The target is a bacterial type II toxin-antitoxin system mRNA interferase toxin of the RelE/StbE family.

Target sequence: MSRPVPVYHRNFEKQLAKLPQKQRDKAIDAIEEFVSNPLRPSLRVHALKGKWSGYISISAGGDLRLHFKPVNGNKILFVAVGTHAQLYR

Starting nanobody, numbered sequentially along the chain: QVQLVESGGGLVQPGGSLRLSCAASGFNVEDGRMIWVRQAPGKGPEWIAYIRLGLSINRDDSTKGRFTISRDNAKNTLYLQMTSLKPEDTALYYCARRRPRSDDYDYRGPGTQVTVSS

Computed backbone of the complex, before any changes:
Amino acid sequence: MSRPVPVYHRNFEKQLAKLPQKQRDKAIDAIEEFVSNPLRPSLRVHALKGKWSGYISISAGGDLRLHFKPVNGNKILFVAVGTHAQLYR
Amino acid sequence: QVQLVESGGGLVQPGGSLRLSCAASGFNVEDGRMIWVRQAPGKGPEWIAYIRLGLSINRDDSTKGRFTISRDNAKNTLYLQMTSLKPEDTALYYCARRRPRSDDYDYRGPGTQVTVSS
């Protein structure tokens, strides 16, 4: 049994770098929480539909969301981070 | 036993560069929530950069673009690359490991002095 291993798409890194510092910290906290306990209710883990079909969302608090997909092995690829408005533009 | 030992400080002219090192033992830096902190005389500590889960983040806009955190997992060493140094960068620089979900840290090194002067 392996914990999920986060890996990061260049788009995720660019979006993360543009967030205010407090939101960047919250986003990284959410990844850490998911790796440790993916069933934590505050993460609001759910599969996405439409434009984001095949991706999974986790909440970093407030309107801040991270989108990822499982990839080869136990890796999870984070592809986007932002508020709901930012991610659905 | 966890230990962090900084090196690479010294006297440098304005506009110069330094690379600070933080050698770790007792844990793997790859697994840690590592930060660089500086403290100038008469000022509080300032978090300048961190690396968590493989992500490198600058936390102080005043150093944005001039300082870069990195690590070498094989050497179990954290680095701070400093460029375009200014007199206001003069401080004691130390690395630390943060507790999860806390602004606190459980271990820090003794620090290495950086002095930027003509």
């Amino acid at each position: 049994m392996s914990r999920p291993v986060p890996v990061y798409h260049r788009n995720f890194e660019k979006q993360l770098a543009k967030l205010p510092q407090k939101q960047r910290d919250k986003a990284i906290d959410a990844i850490e929480e998911f790796v440790s306990n993916p069933l934590r209710p505050s993460l609001r883990v759910h599969a996405l539909k439409g434009k984001w079909s095949g991706y999974i969302s986790i909440s970093a608090g407030g309107d801040l969301r991270l989108h990822f997909k499982p990839v080869n092995g136990n890796k999870i690829l984070f592809v986007a981070v932002g508020t709901h408005a930012q991610l659905y533009r | 036993q966890v230990q962090l030992v900084e090196s690479g400080g010294g006297l440098v002219q304005p506009g110069g560069s330094l690379r600070l090192s933080c050698a770790a033992s007792g844990f793997n830096v790859e697994d840690g929530r590592m930060i660089w902190v500086r403290q100038a005389p008469g000022k509080g500590p300032e978090w300048i950069a961190y690396i968590r889960l493989g992500l490198s983040i600058n936390r102080d806009d005043s150093t944005k673009g001039r300082f870069t955190i990195s690590r070498d997992n094989a050497k179990n060493t954290l680095y701070l690359q400093m460029t375009s140094l200014k007199p206001e960068d003069t401080a004691l620089y130390y690395c630390a490991r943060r507790r999860p979900r806390s602004d606190d840290y459980d271990y820090r090194g003794p620090g290495t002095q950086v002095t930027v002067s003509s």

All structures and changes in binding described here come from prediction, not experiment.

## Trial 1: R33G

R33G, in the binder's CDR1, is predicted to be neutral, and the starting design remains the baseline. Glycine gives up a salt bridge to target E32, while binder R52 gains packing against target D29. R52 already pairs with both acids, which may be why R33 is dispensable here.

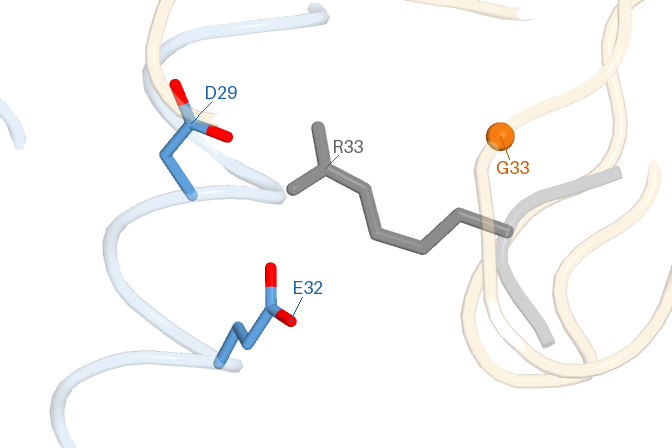
R33G near target D29 and E32, with the old side chain in gray, the new in orange and target residues in blue. Throughout, dashed lines are the polar contacts of just the one model drawn; the description keeps to bonds found in a majority of the models.

## Trial 2: I57Y and R101Y

With I57Y in CDR2 and R101Y in CDR3, predicted affinity falls. In the baseline, I57 lies against target L16 and R24, and R101 forms a salt bridge with target E33. The variant cannot be placed reliably on the target, and neither substitution can be singled out.

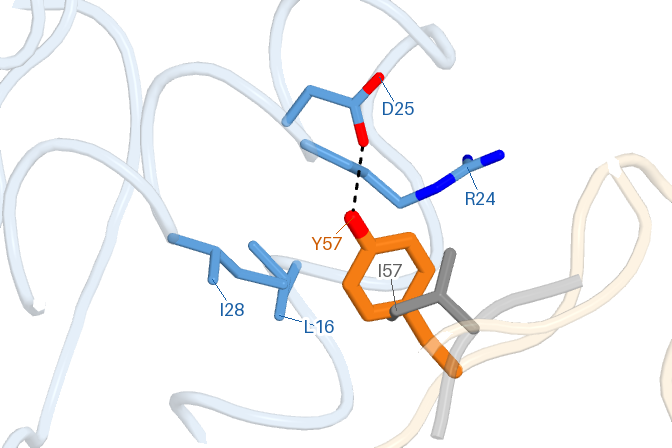
I57Y with target L16, R24, D25 and I28.

## Trial 3: R52I

The CDR2 substitution R52I is predicted to diminish binding. Arginine rests on target I28 and pairs with D29 and E32. No dependable bound model emerges for isoleucine, but a branched hydrocarbon offers those carboxylates no polar partner, a plausible cost.

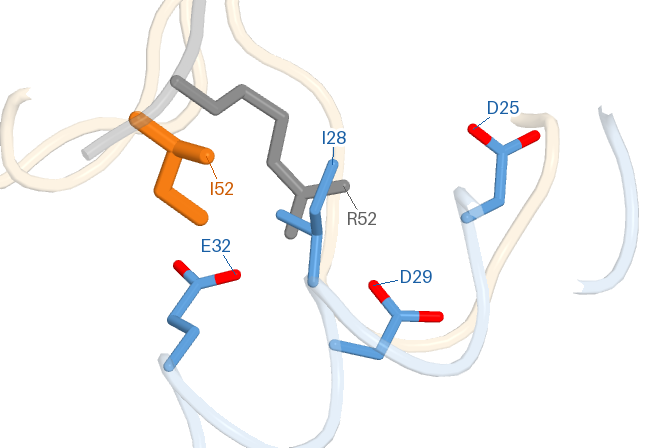
R52I with target D25, I28, D29 and E32.

## Trial 4: L55F

L55F, also in CDR2, is inferior by the score. Leucine sits in a hydrophobic patch formed by target Y8, L16 and I28. A rigid ring may fit it less well, although the variant's placement is too uncertain to tell.

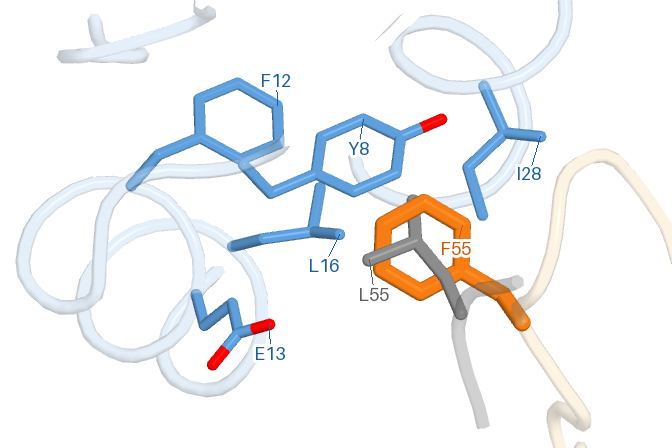
L55F among target Y8, F12, E13, L16 and I28.

## Trial 5: I57V

Predicted affinity rises with I57V, which becomes the baseline. Isoleucine packs against target L16 and R24, whereas valine only grazes R24 and I28. Reduced contact does not itself explain the gain; perhaps the shorter side chain lets CDR2 settle more comfortably.

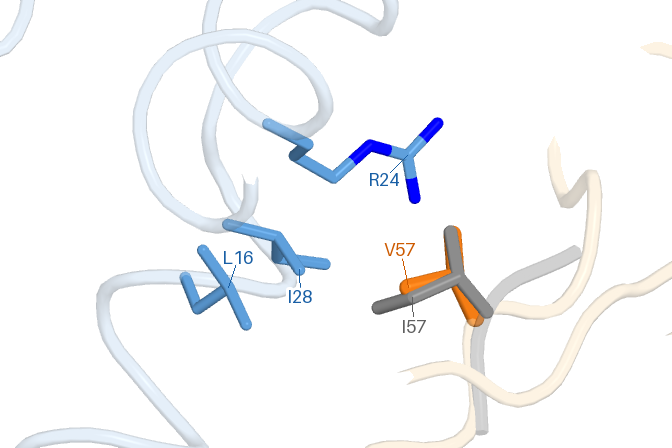
I57V beside target L16, R24 and I28.

## Trial 6: R52S

R52S is predicted to boost binding and joins V57 in the baseline. Arginine's salt bridges to target D29 and E32 and its packing on I28 give way to a serine hydrogen bond with E32. Binder R33 now reaches target D29 as well, while binder Y50 and L53 gain packing against target D25 and P6, respectively. Unlike isoleucine, serine seems to make room for its neighbours while keeping a polar link to the acidic helix.

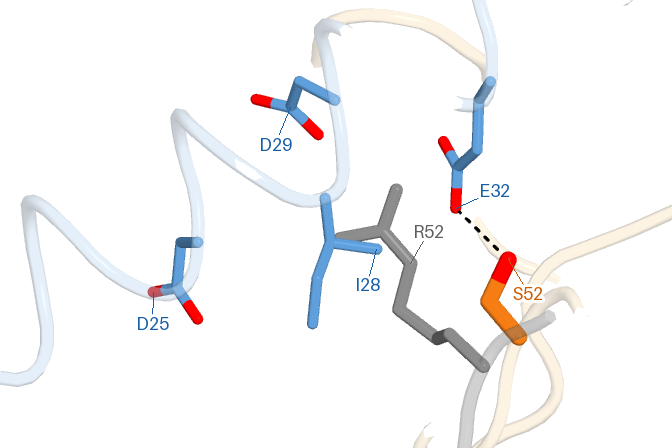
R52S facing target D25, I28, D29 and E32.

## Trial 7: L53K and R59Q

Together, the CDR2 substitutions L53K and R59Q are predicted to be strongly deleterious. L53 contacts target P6, I31 and E32 and has a backbone hydrogen bond to Y8; R59 touches target Q21 and pairs with D25. The variant has no trustworthy docked structure. Charge in a largely nonpolar site, a lost salt bridge, or both could be responsible.

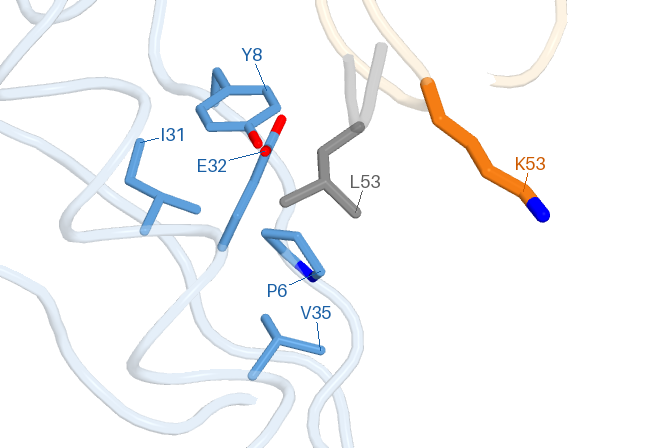
L53K with target P6, Y8, I31, E32 and V35.

## Trial 8: V29F

V29F, in CDR1, leaves predicted affinity about the same and is not kept. Neither side chain makes lasting contact with the target, consistent with a position outside the interface.

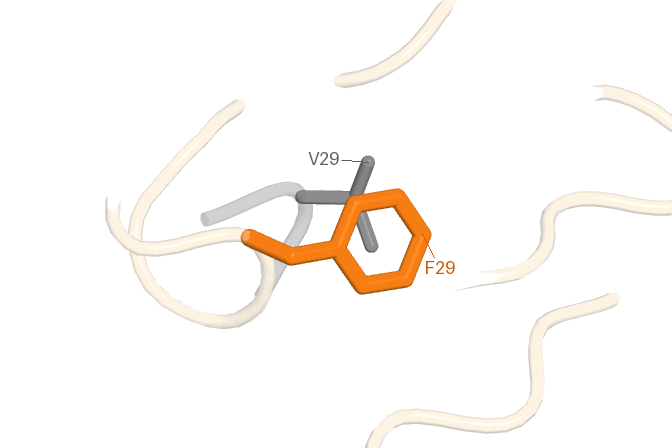
V29F, with no target residue near enough to draw.

## Trial 9: R33Y

Predicted affinity falls sharply with R33Y. Salt bridges to target D29 and E32 are replaced by simple packing against E32, and a new backbone hydrogen bond between binder N58 and target R24 does not compensate. With R52 gone, the charge at binder position 33 probably matters more than it did in trial 1.

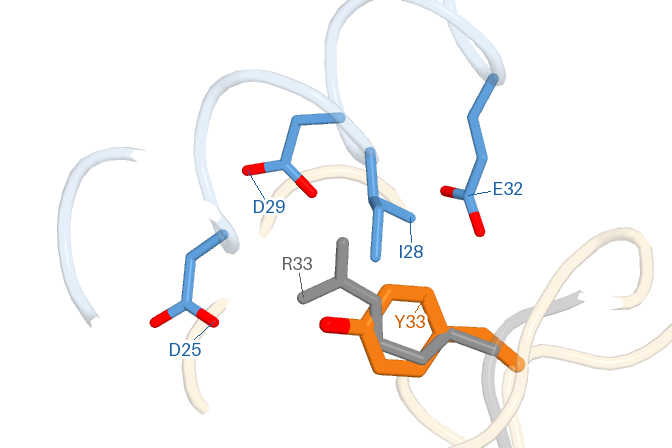
R33Y opposite target D25, I28, D29 and E32.

## Trial 10: G32Y and R101G

The pair G32Y, in CDR1, and R101G, in CDR3, is predicted to be beneficial, and both enter the baseline. Binder position 32 has no stable target contact before or after, and glycine forfeits R101's salt bridge to target E33. Elsewhere, binder R59 stops packing against target Q21 and the framework engages: W47 meets Q21, and D60 forms a backbone hydrogen bond with Q21 and a salt bridge with target R24. The benefit looks indirect and cannot be assigned to either substitution alone.

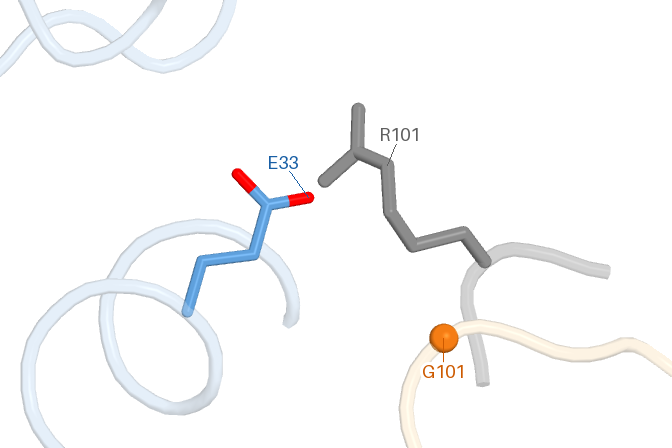
R101G near target E33.

## Trial 11: S52G

S52G is far inferior by the score. The hydrogen bond to target E32 disappears, leaving only a glancing contact, and the binder shifts. Its W47 moves from target Q21 to R24, its R98 and Y105 meet target D25, and it loses Y50's packing on D25 and D60's bond to Q21. Small size is apparently not enough here; the serine hydroxyl may hold the binder in register.

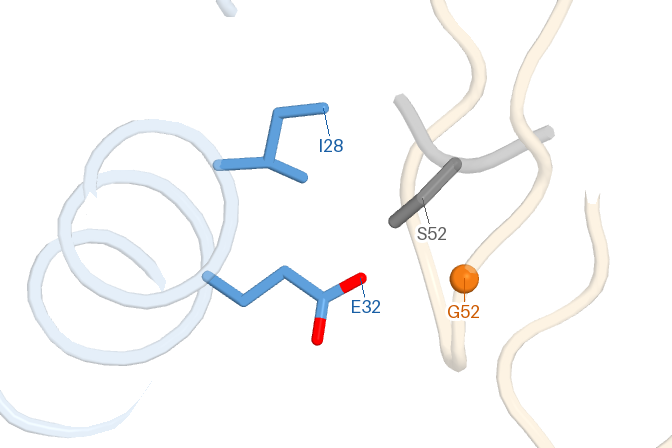
S52G beside target I28 and E32.

## Trial 12: R33Y

Tried on the baseline that now carries Y32 and G101, R33Y is again predicted to diminish binding greatly. Arginine still bridges target D29 and E32, and this time the tyrosine variant finds no convincing orientation. The repeat supports a need for positive charge here when binder position 52 is serine.

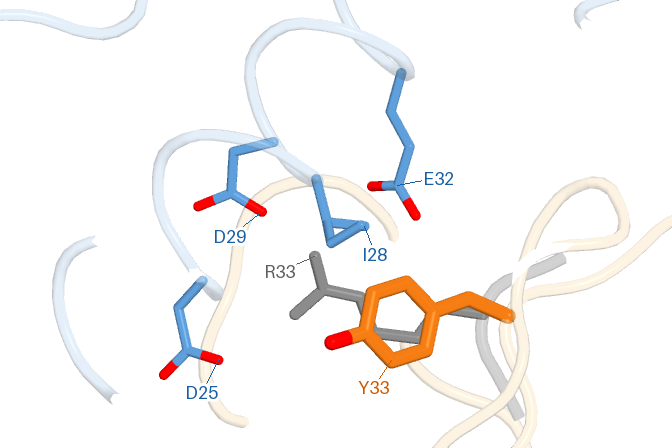
R33Y with target D25, I28, D29 and E32.

## Trial 13: R33L and S52N

When R33L is combined with S52N, predicted affinity falls steeply. Leucine makes no persistent contact, and asparagine leans on target I28 instead of bonding to E32, so both positions lose their polar links to the target's acids. Binder R59 returns to target Q21 and D25 as the W47 and D60 contacts vanish. The lost polar links are a likely cause, though the two substitutions cannot be separated.

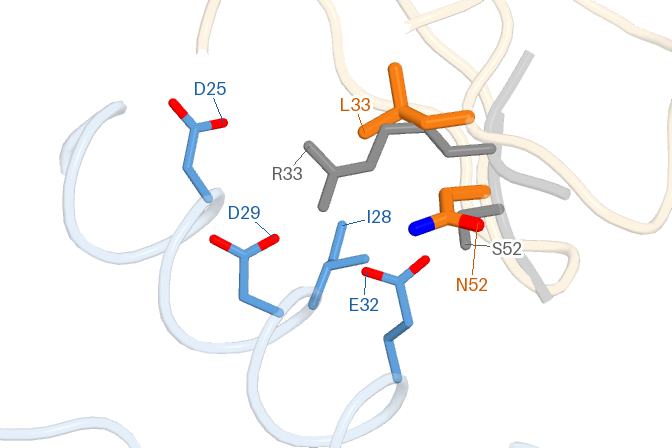
R33L and S52N facing target D25, I28, D29 and E32.

## Trial 14: Y50E

Y50E, in CDR2, is predicted to be highly deleterious. Tyrosine hydrogen-bonds to target D25 and packs against D25 and I28. The glutamate variant yields no reliable complex, plausibly because it removes the ring and brings negative charge to an already acidic surface.

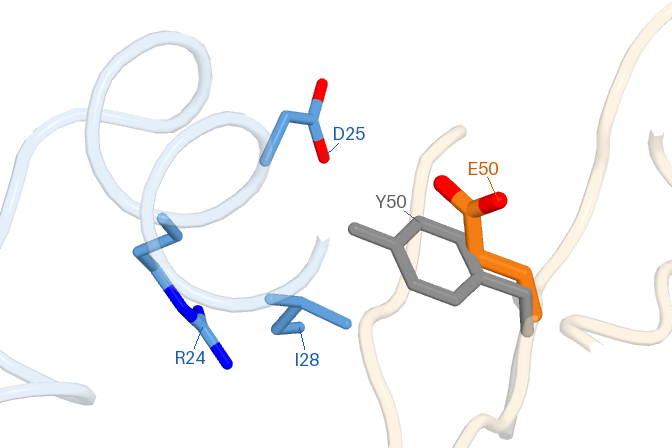
Y50E near target R24, D25 and I28.

## Trial 15: L53Y

By the score, L53Y is inferior to the baseline. Tyrosine keeps the backbone hydrogen bond to target Y8 and the packing on P6 and E32, but trades I31 for V35. Binder D60 also loses its bond to target Q21. The larger ring may be unable to sit against I31 as leucine does.

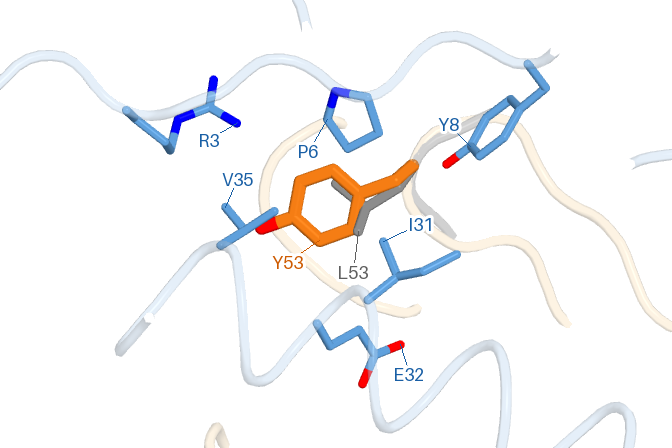
L53Y among target R3, P6, Y8, I31, E32 and V35.

## Trial 16: L55F

On the present baseline, L55F makes predicted affinity fall a long way. Leucine now contacts target Y8, F12, L16 and I28, and phenylalanine loses F12. The binder's W47 and D60 contacts also give way to those of R59 with target Q21 and D25. Taken with trial 4, this suggests that the ring fits the patch poorly and disturbs the binder's seating.

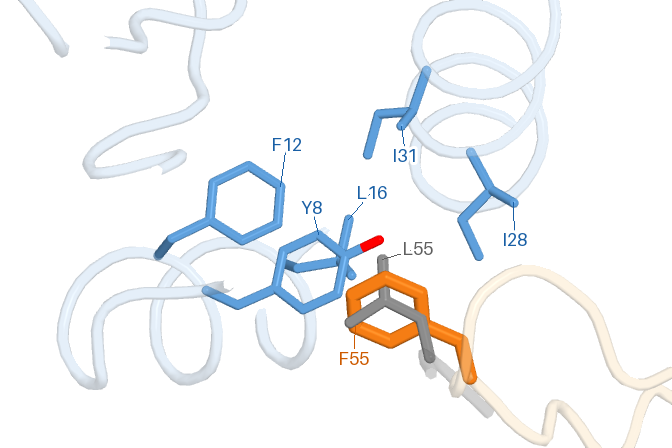
L55F with target Y8, F12, L16, I28 and I31.

## Trial 17: V29F and V57T

V29F together with V57T is predicted to diminish binding. Binder position 29 still makes no sustained contact. V57 brushes target Q21, R24, D25 and I28, while threonine brushes only R24 and I28. Since V29F alone is neutral on an earlier baseline, the likelier cause is the exchange of a valine methyl for a hydroxyl, though V57T is not tested alone.

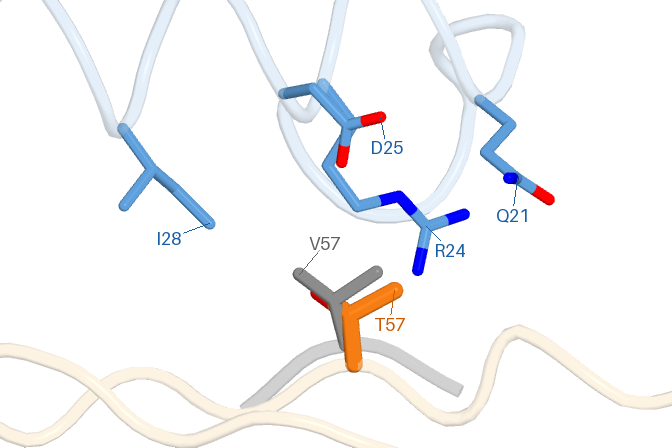
V57T beside target Q21, R24, D25 and I28.

## Trial 18: R98K

The CDR3 substitution R98K is predicted to be neutral, so arginine stays. R98 forms salt bridges with target D29 and E32, while lysine holds no stable contact. The contacts do not explain this tolerance, though retaining positive charge nearby may suffice.

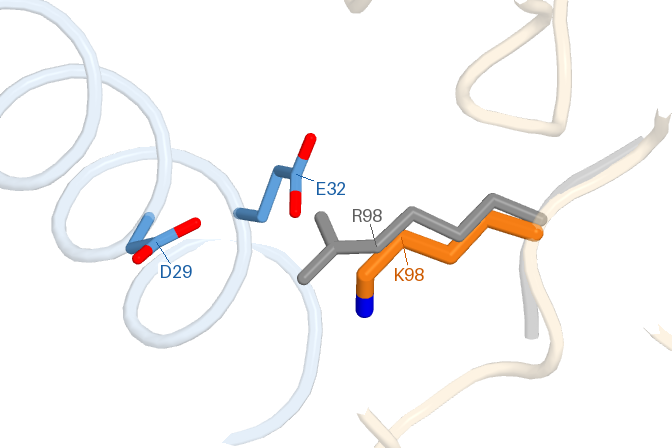
R98K near target D29 and E32.

## The final design

The best design is the baseline from trial 10, carrying G32Y, R52S, I57V and R101G. It is far superior to the start by the score, and its interface is modelled with confidence.

Final sequence: QVQLVESGGGLVQPGGSLRLSCAASGFNVEDYRMIWVRQAPGKGPEWIAYISLGLSVNRDDSTKGRFTISRDNAKNTLYLQMTSLKPEDTALYYCARRRPGSDDYDYRGPGTQVTVSS

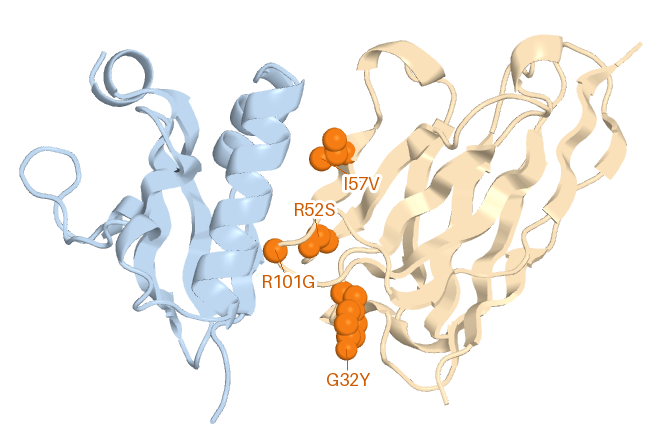
The final complex, with the target in pale blue, the binder in pale orange and side chains that differ from the start as orange spheres.

## What this target wants from a binder

The predictions favor a CDR2 with leucines on the target's nonpolar surface. Binder L53 lies against target P6, I31 and E32, with a backbone hydrogen bond to Y8, and binder L55 sits among target Y8, F12, L16 and I28. At binder position 57, a small nonpolar valine is preferred.

Along the target's acidic helix, they favor hydrogen-bond donors and positive charge: binder Y50 on target D25 and I28, a compact S52 bonded to target E32, and R33 bridging target D29 and E32. Binder R98 reaches the same acids, but lysine does about as well. The framework's W47 and D60 extend the interface to target Q21 and R24, contacts that appear when Y32 and G101 arrive together.

The predictions argue against aromatic rings at binder positions 53 and 55, an acid at 50, a residue with no polar side chain at 52, and removal of the charge at 33 once position 52 is serine.